Side-chain replacements in a nanobody against a bacterial glutaredoxin

The target was a glutaredoxin family protein from Nevskia sp.

Target sequence, possibly one domain of the protein: MADTSALTLLSREGCGLCEEFHEAFAAACPDLLPRLTVADVDSRAGWAGRWGKVIPVLIDDHGTLLCETFFDEHRLRAALADGAGR

Starting nanobody, numbered sequentially along the chain: QVQLQESGGGLVQAGGSLRLSCAASGSTSGFRAVGWYRQAPGKQREFVAISVSGKIIYAGSVKGRFTISRDNAKNTVYLQMNSLEPEDTAVYYCNVLYRGWYYWGQGTQVTVSA

The two are predicted to dock like this:
Amino acid sequence: MADTSALTLLSREGCGLCEEFHEAFAAACPDLLPRLTVADVDSRAGWAGRWGKVIPVLIDDHGTLLCETFFDEHRLRAALADGAGR
Amino acid sequence: QVQLQESGGGLVQAGGSLRLSCAASGSTSGFRAVGWYRQAPGKQREFVAISVSGKIIYAGSVKGRFTISRDNAKNTVYLQMNSLEPEDTAVYYCNVLYRGWYYWGQGTQVTVSA
């Protein structure tokens, strides 16, 4: 709640792993949903080149990797706590 | 693409009840998650209730008083609010996950007077 930085889920239409990640995120972290933006990984060349073969990818507004491939609540919450300390 | 419109808000006395509706432009059977959030003036949007992955989860402050449901024949998601308190005063938003995207409604005002 003190840290309101944006969360961006890099995804692609038709990506089954991305759909599963969305559901797991919503089930584990419904309180964080207002901070989440879903974006097409191909909408930026920097994202497509770096992340396009490894989606789904959750990043913060600095481009820091928070979680990838399969949703992991513990990893996400630990990364958010660490980012807030920086 | 899904469009959502909330309705059913209004002014109610403490202890009263309201049922919020969220009309969807697509079939609600295709929604992977449906939820309700609220935002009081000067505060962040906060979680109220969500139905996802066969589970229903409520915020602690509303558990036992609010019930989320849906009626697929009417393409509508509901939030039944009982035993309302002044602290429940907020703009209420529905939200859905459909085909990998989250969609938000425009909100409906609920005001609970003492």

All structures and effects reported here were predicted rather than measured, and real binding may differ.

The first mutant, V34A in CDR1, was predicted to be harmless, scoring level with the starting design. Neither valine nor alanine made steady contact with the target, and the small shifts elsewhere in the interface brought no net gain. The starting design remained the template, the best design so far and the basis of the next mutant.

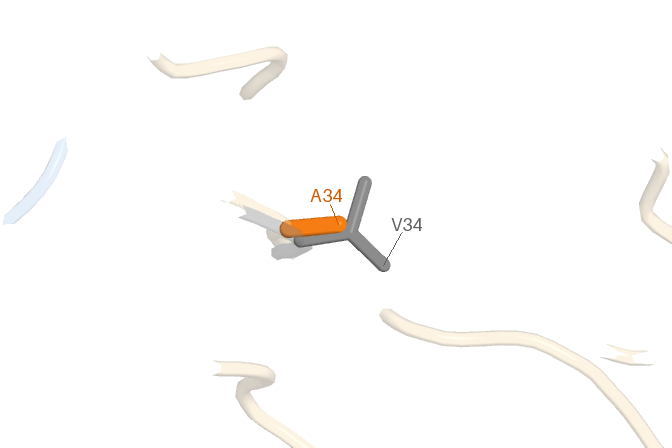
V34A, with no target residue close enough to draw; close-ups show the old side chain in gray, the new in orange and target residues in blue. These views use one predicted model apiece and draw its polar contacts as dashes; the discussion ignores those that don't recur across predictions.

L97T, in CDR3, also scored about the same as the template and was not kept. Leucine had rested against the target's helical residues H22 and E23, whereas the shorter threonine reached only H22. Nearby, the binder's W101 gained a hydrogen bond to target E13 and its G100 lost one to H22, changes that may have offset each other.

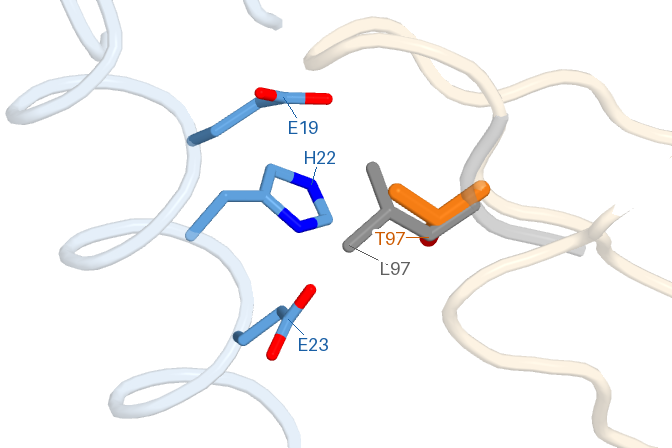
L97T beside target residues E19, H22 and E23.

Shortening the same residue further, with L97A, was computed to be neutral. Alanine only grazed target H22, and the binder's W101 again bonded to target E13. The leucine stayed, although its bulk seemed dispensable.

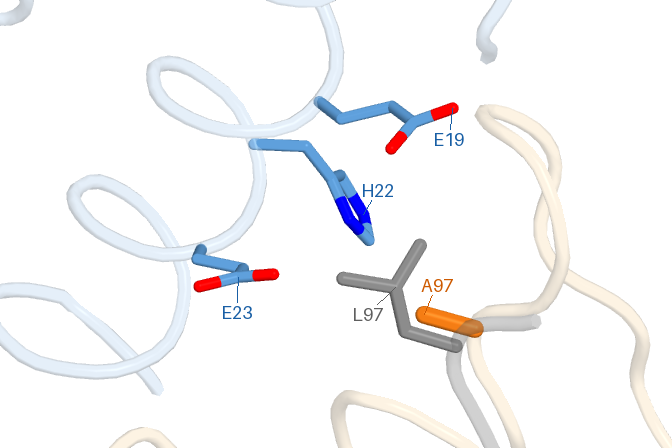
L97A with target residues E19, H22 and E23.

The CDR1 replacement R32Y was predicted to be harmful and was dropped. Arginine had formed salt bridges with target E19 and E23, two glutamates a helical turn apart, and tyrosine scarcely reached either. The likely cost was the loss of a positive charge facing this acidic pair, although several nonpolar contacts with target A26, A27 and P30 also disappeared.

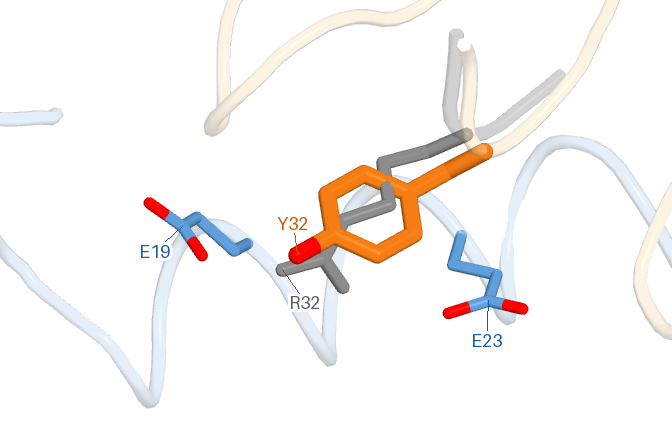
R32Y opposite target residues E19 and E23.

G100R, in CDR3, scored above the template and took its place. Glycine had offered only backbone hydrogen bonds, to target E19 and H22. Arginine kept the bond to H22, lay along target R12 and E13, hydrogen-bonded to S11 and formed salt bridges with E13 and D40. These contacts need not all have contributed, since replacing a flexible glycine can also help simply by steadying a loop.

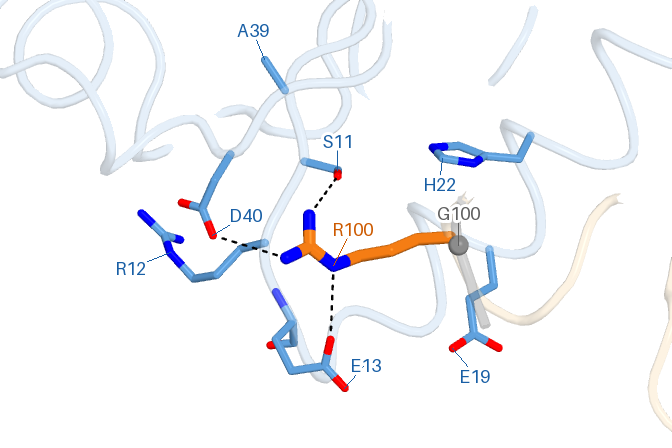
G100R among target residues S11, R12, E13, E19, H22, A39 and D40.

The double mutant A33R/R100K was computed to be strongly unfavorable and was discarded. The model could no longer place the nanobody on the target with confidence, so no new contacts could be read. A33, in CDR1, had been at the edge of contact with target A26 and may have lacked room for arginine, while lysine may not have reproduced the bonds of R100. The two effects could not be separated.

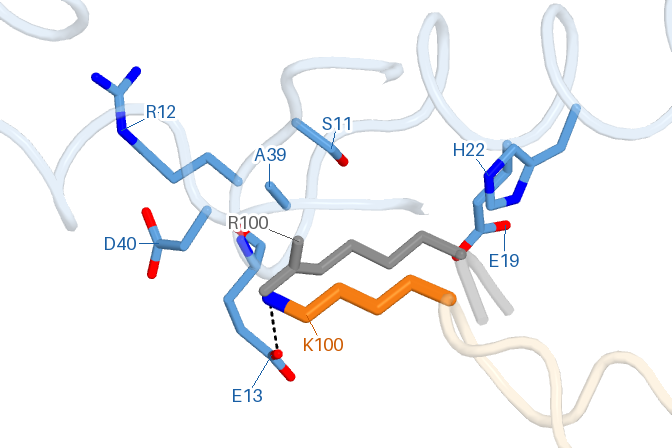
R100K, from the double mutant, with target residues S11, R12, E13, E19, H22, A39 and D40.

Y102F, in CDR3, was predicted to be helpful and joined G100R in the template. Tyrosine had sat against target H22, L33, L36 and V38, with its hydroxyl bonded to the backbone of H22. Phenylalanine gave up that bond, kept the other contacts and added target A26, while the binder's R99 came to lie against target E19. The hydroxyl was plausibly a liability in this largely nonpolar site, where one hydrogen bond might not repay the cost of taking it out of water.

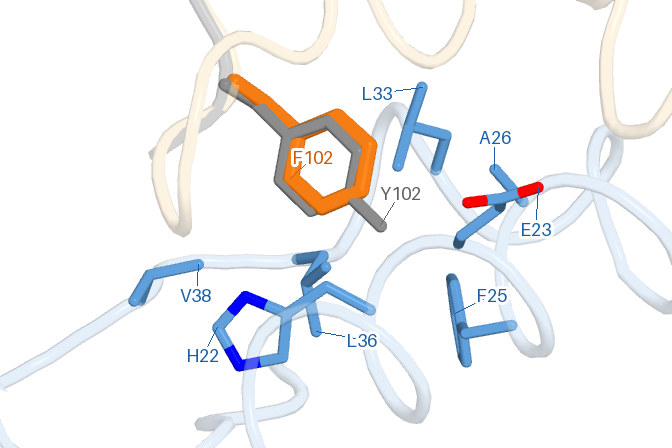
Y102F amid target residues H22, E23, F25, A26, L33, L36 and V38.

With I57K, in CDR2, the prediction hardly moved, and the template stood. Isoleucine had only brushed target A27, and lysine hydrogen-bonded to that residue's backbone. Such a bond at the edge of an interface competes with water, which may be why it added little.

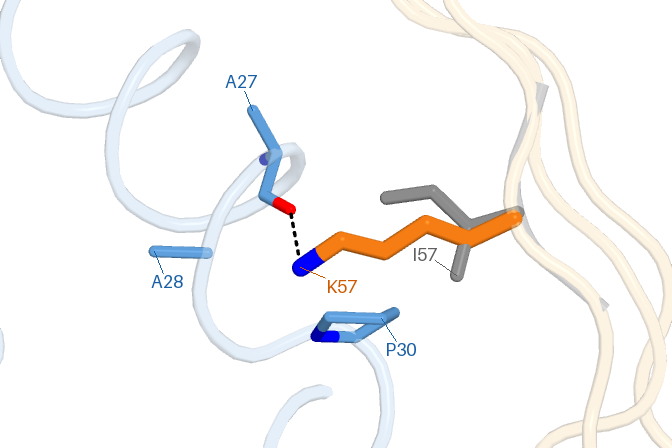
I57K near target residues A27, A28 and P30.

S53I/L97M scored below the template and was set aside. In CDR2, isoleucine exchanged the serine's hydrogen bond to target E23 for simple contact. Methionine retained the leucine's contacts and extended to target E19, while the binder's R99 lost E19 and its R100 lost target S11 and H22. Removing a polar partner from a carboxylate could explain the decline, but so could disturbance of CDR3 by the longer methionine.

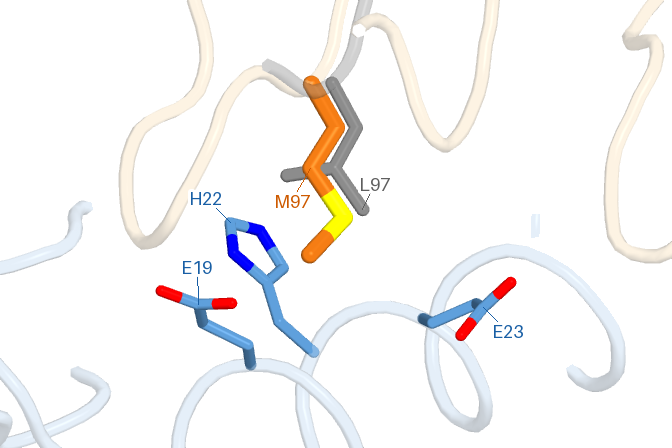
L97M, from the double mutant, with target residues E19, H22 and E23.

Two aromatic replacements in CDR2, I50Y/V52W, were computed to be highly unfavorable and were not retained. Tyrosine met target A26 and P30 just as isoleucine had, and tryptophan kept only A27 of the valine's two partners, A26 and A27. The binder's R32 and R99 both lost close contact with target E19. Alanines and proline offer a shallow surface, and the large rings may have propped the nanobody away from it.

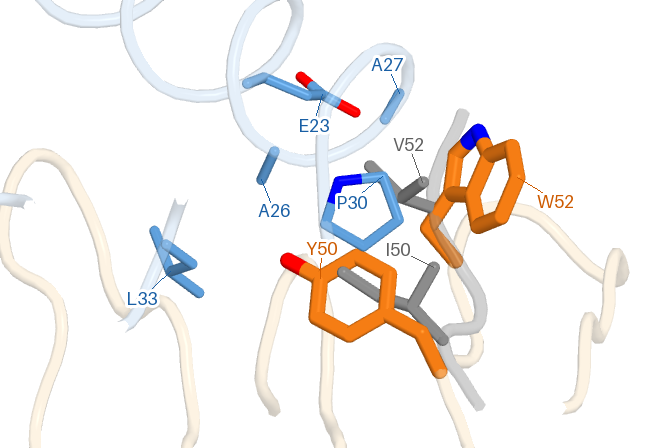
I50Y and V52W facing target residues E23, A26, A27, P30 and L33.

The CDR1 mutant T28V was predicted to be harmless but offered no advantage, so threonine stayed. Neither residue touched the target consistently, and exchanging a hydroxyl for a methyl group left the interface as it was.

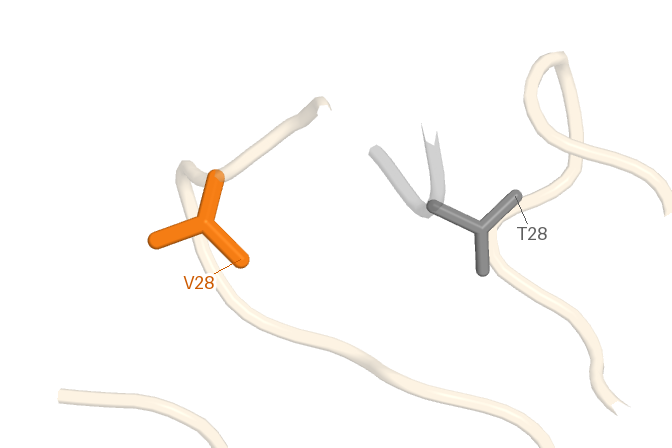
T28V, with the old binder laid onto the new pose and no target residue near enough to draw.

L97E scored far below the template and was rejected. Glutamate hydrogen-bonded to target H22 but lost the leucine's contact with E23, and the binder's R32 and R99 lost close contacts with target E23 and E19, respectively. Since threonine and alanine had been tolerated here, charge was a likelier cause than lost packing: the replacement put a carboxylate beside the target's acidic pair.

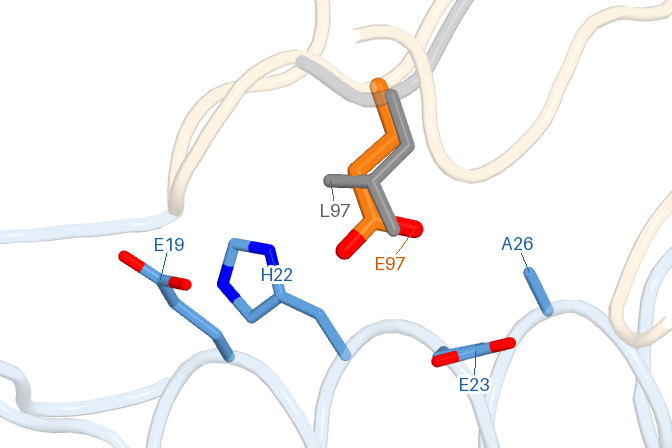
L97E with target residues E19, H22, E23 and A26.

The pair I50F/V52L was predicted to be very harmful, and the template was unchanged. Phenylalanine added target A27 to the contacts with A26 and P30, but leucine lost A26 and only skimmed E23 and A27. The binder's S53 no longer bonded to target E23, and its R32 and R99 again loosened from E19. Extra bulk here seemed to disturb the neighboring polar contacts, though neither position had been enlarged alone.

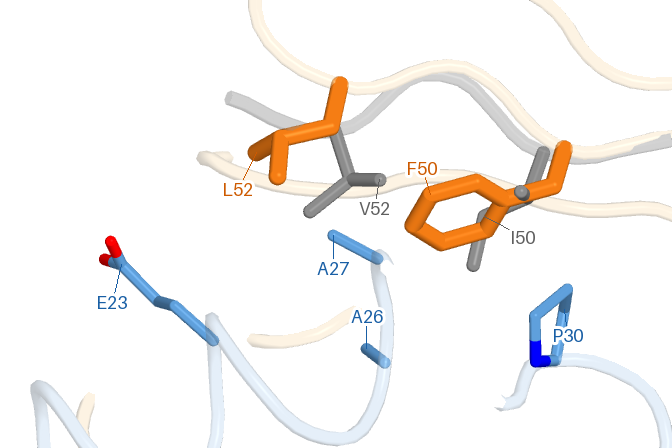
I50F and V52L against target residues E23, A26, A27 and P30.

R32Y/N95F was computed to be unfavorable and was not adopted. Tyrosine lay against target E19 and hydrogen-bonded to it, but both of the arginine's salt bridges were gone. In CDR3, phenylalanine made fuller contact with target L33 than asparagine had, while the binder's F102 lost target A26. The missing charge was the likelier cause, given the earlier result for R32Y.

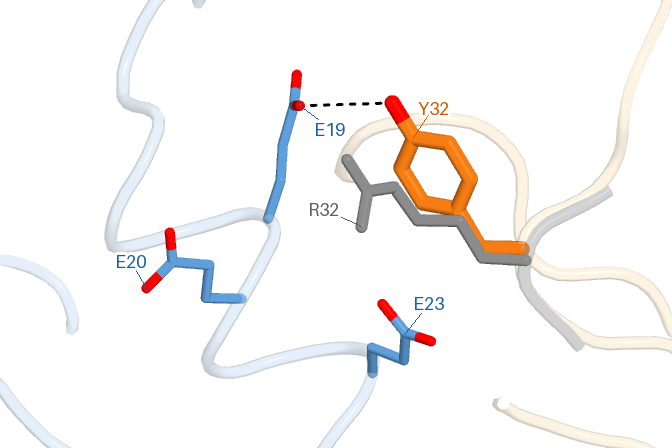
R32Y, from the double mutant, with target residues E19, E20 and E23.

F102G scored roughly level with the template, which kept its phenylalanine. Glycine gave up the contacts with target A26, L33, L36 and V38 and hardly reached H22, and neighboring CDR3 residues lost contacts too. The contacts did not explain this tolerance. It did suggest that Y102F had owed more to removing the hydroxyl than to packing by the ring.

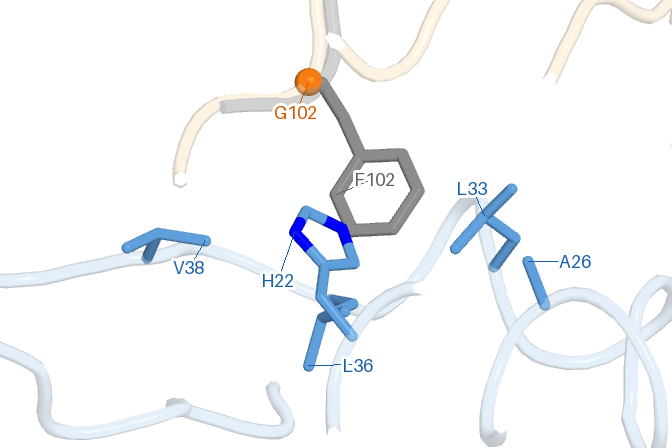
F102G with target residues H22, A26, L33, L36 and V38.

R32Y alone, now on the template carrying G100R/Y102F, was again predicted to be harmful and was left out. Tyrosine touched and hydrogen-bonded to target E19 but did not engage E23, and the binder's R99 lost its own contact with E19. A neutral hydrogen bond apparently could not stand in for the salt bridges, and the decline did not require N95F.

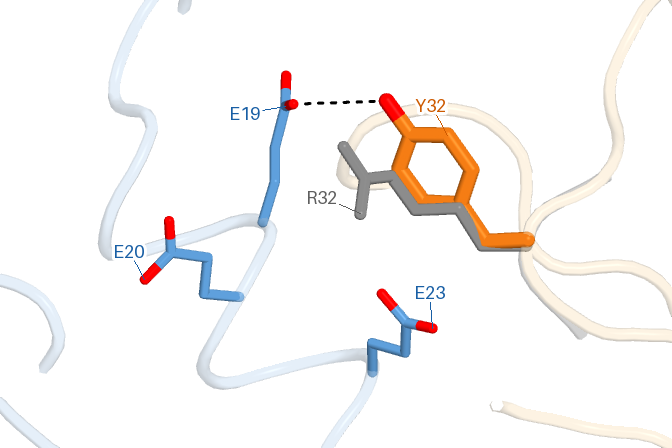
R32Y beside target residues E19, E20 and E23.

R100A was computed to be neither favorable nor unfavorable, and arginine was retained. Alanine lost the salt bridge to target D40 and the contacts with R12 and E13, but its backbone bonded to target S11 and H22. The binder's W101 gained contacts with target S11 and A39 and a hydrogen bond to E13. The positive charge thus appeared dispensable, perhaps because the loop could compensate or because the earlier gain had come largely from replacing glycine.

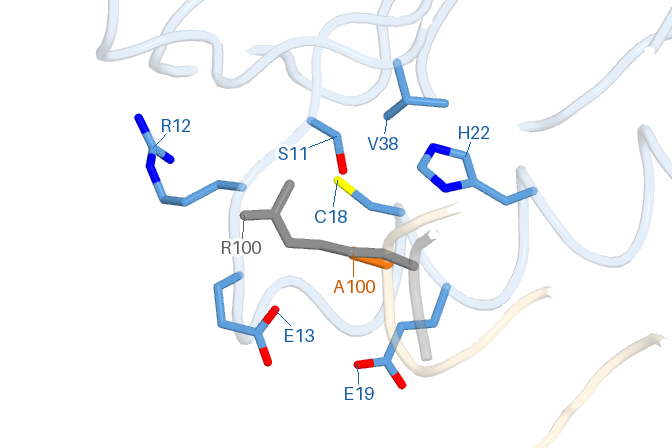
R100A among target residues S11, R12, E13, C18, E19, H22 and V38.

V34A/R100I scored above the template and became the new one. A34 still made no steady contact. Isoleucine kept the backbone bond to target H22 and, in place of the arginine's bonds to S11 and D40, nestled against R12, C18, E19 and H22, while the binder's W101 bonded to target E13. A branched hydrocarbon may suit the cysteine and the nonpolar parts of these side chains. Because V34A had been neutral earlier, R100I was the probable source of the gain, although it was not tested alone.

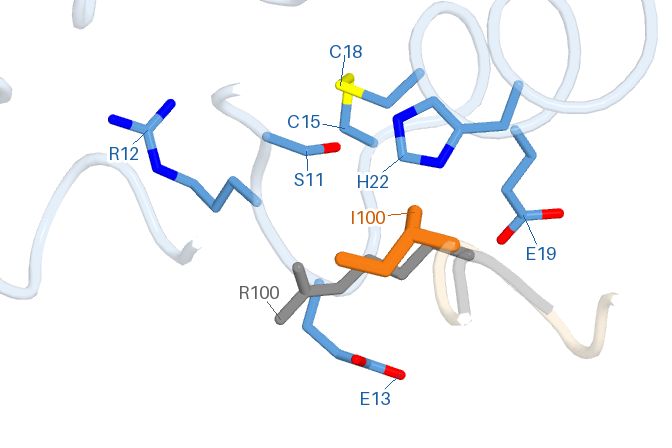
R100I, from the double mutant, with target residues S11, R12, E13, C15, C18, E19 and H22.

This mutant was the best design overall. It differed from the starting nanobody by V34A/G100I/Y102F and scored far above it, with a confidently predicted interface.

Final sequence: QVQLQESGGGLVQAGGSLRLSCAASGSTSGFRAAGWYRQAPGKQREFVAISVSGKIIYAGSVKGRFTISRDNAKNTVYLQMNSLEPEDTAVYYCNVLYRIWFYWGQGTQVTVSA

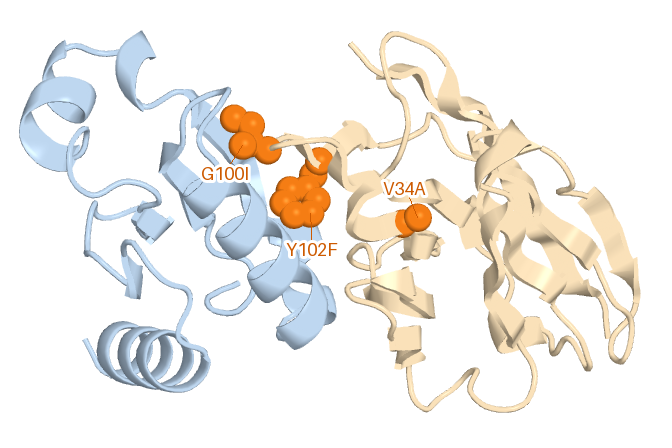
The final complex, with the target in pale blue, the binder in pale orange and side chains that differ from the start as orange spheres.

For this target, the predictions favored a binder that answered the acidic pair E19 and E23 with positive charge. Arginine at binder position 32 had the clearest support, with R99 and S53 supplying further polar contacts. In CDR3, position 100 did best as isoleucine, lying against target R12, C18, E19 and H22 with its backbone bonded to H22. Position 102, facing target A26, L33, L36 and V38, favored phenylalanine over tyrosine but also tolerated glycine. Position 97 accepted leucine or smaller uncharged residues.

The compact I50 and V52 of the binder suited the target's A26, A27 and P30. Its framework residues Y37, R45, F47 and W104 covered target P30, L33 and P34, and W101 reached E13 and V38, though none of these was varied. The predictions argued against an acid at binder position 97, tyrosine in place of R32, joint enlargement of positions 50 and 52, and the pairs A33R/R100K and S53I/L97M. An added hydrogen bond was not in itself a sign of stronger predicted binding.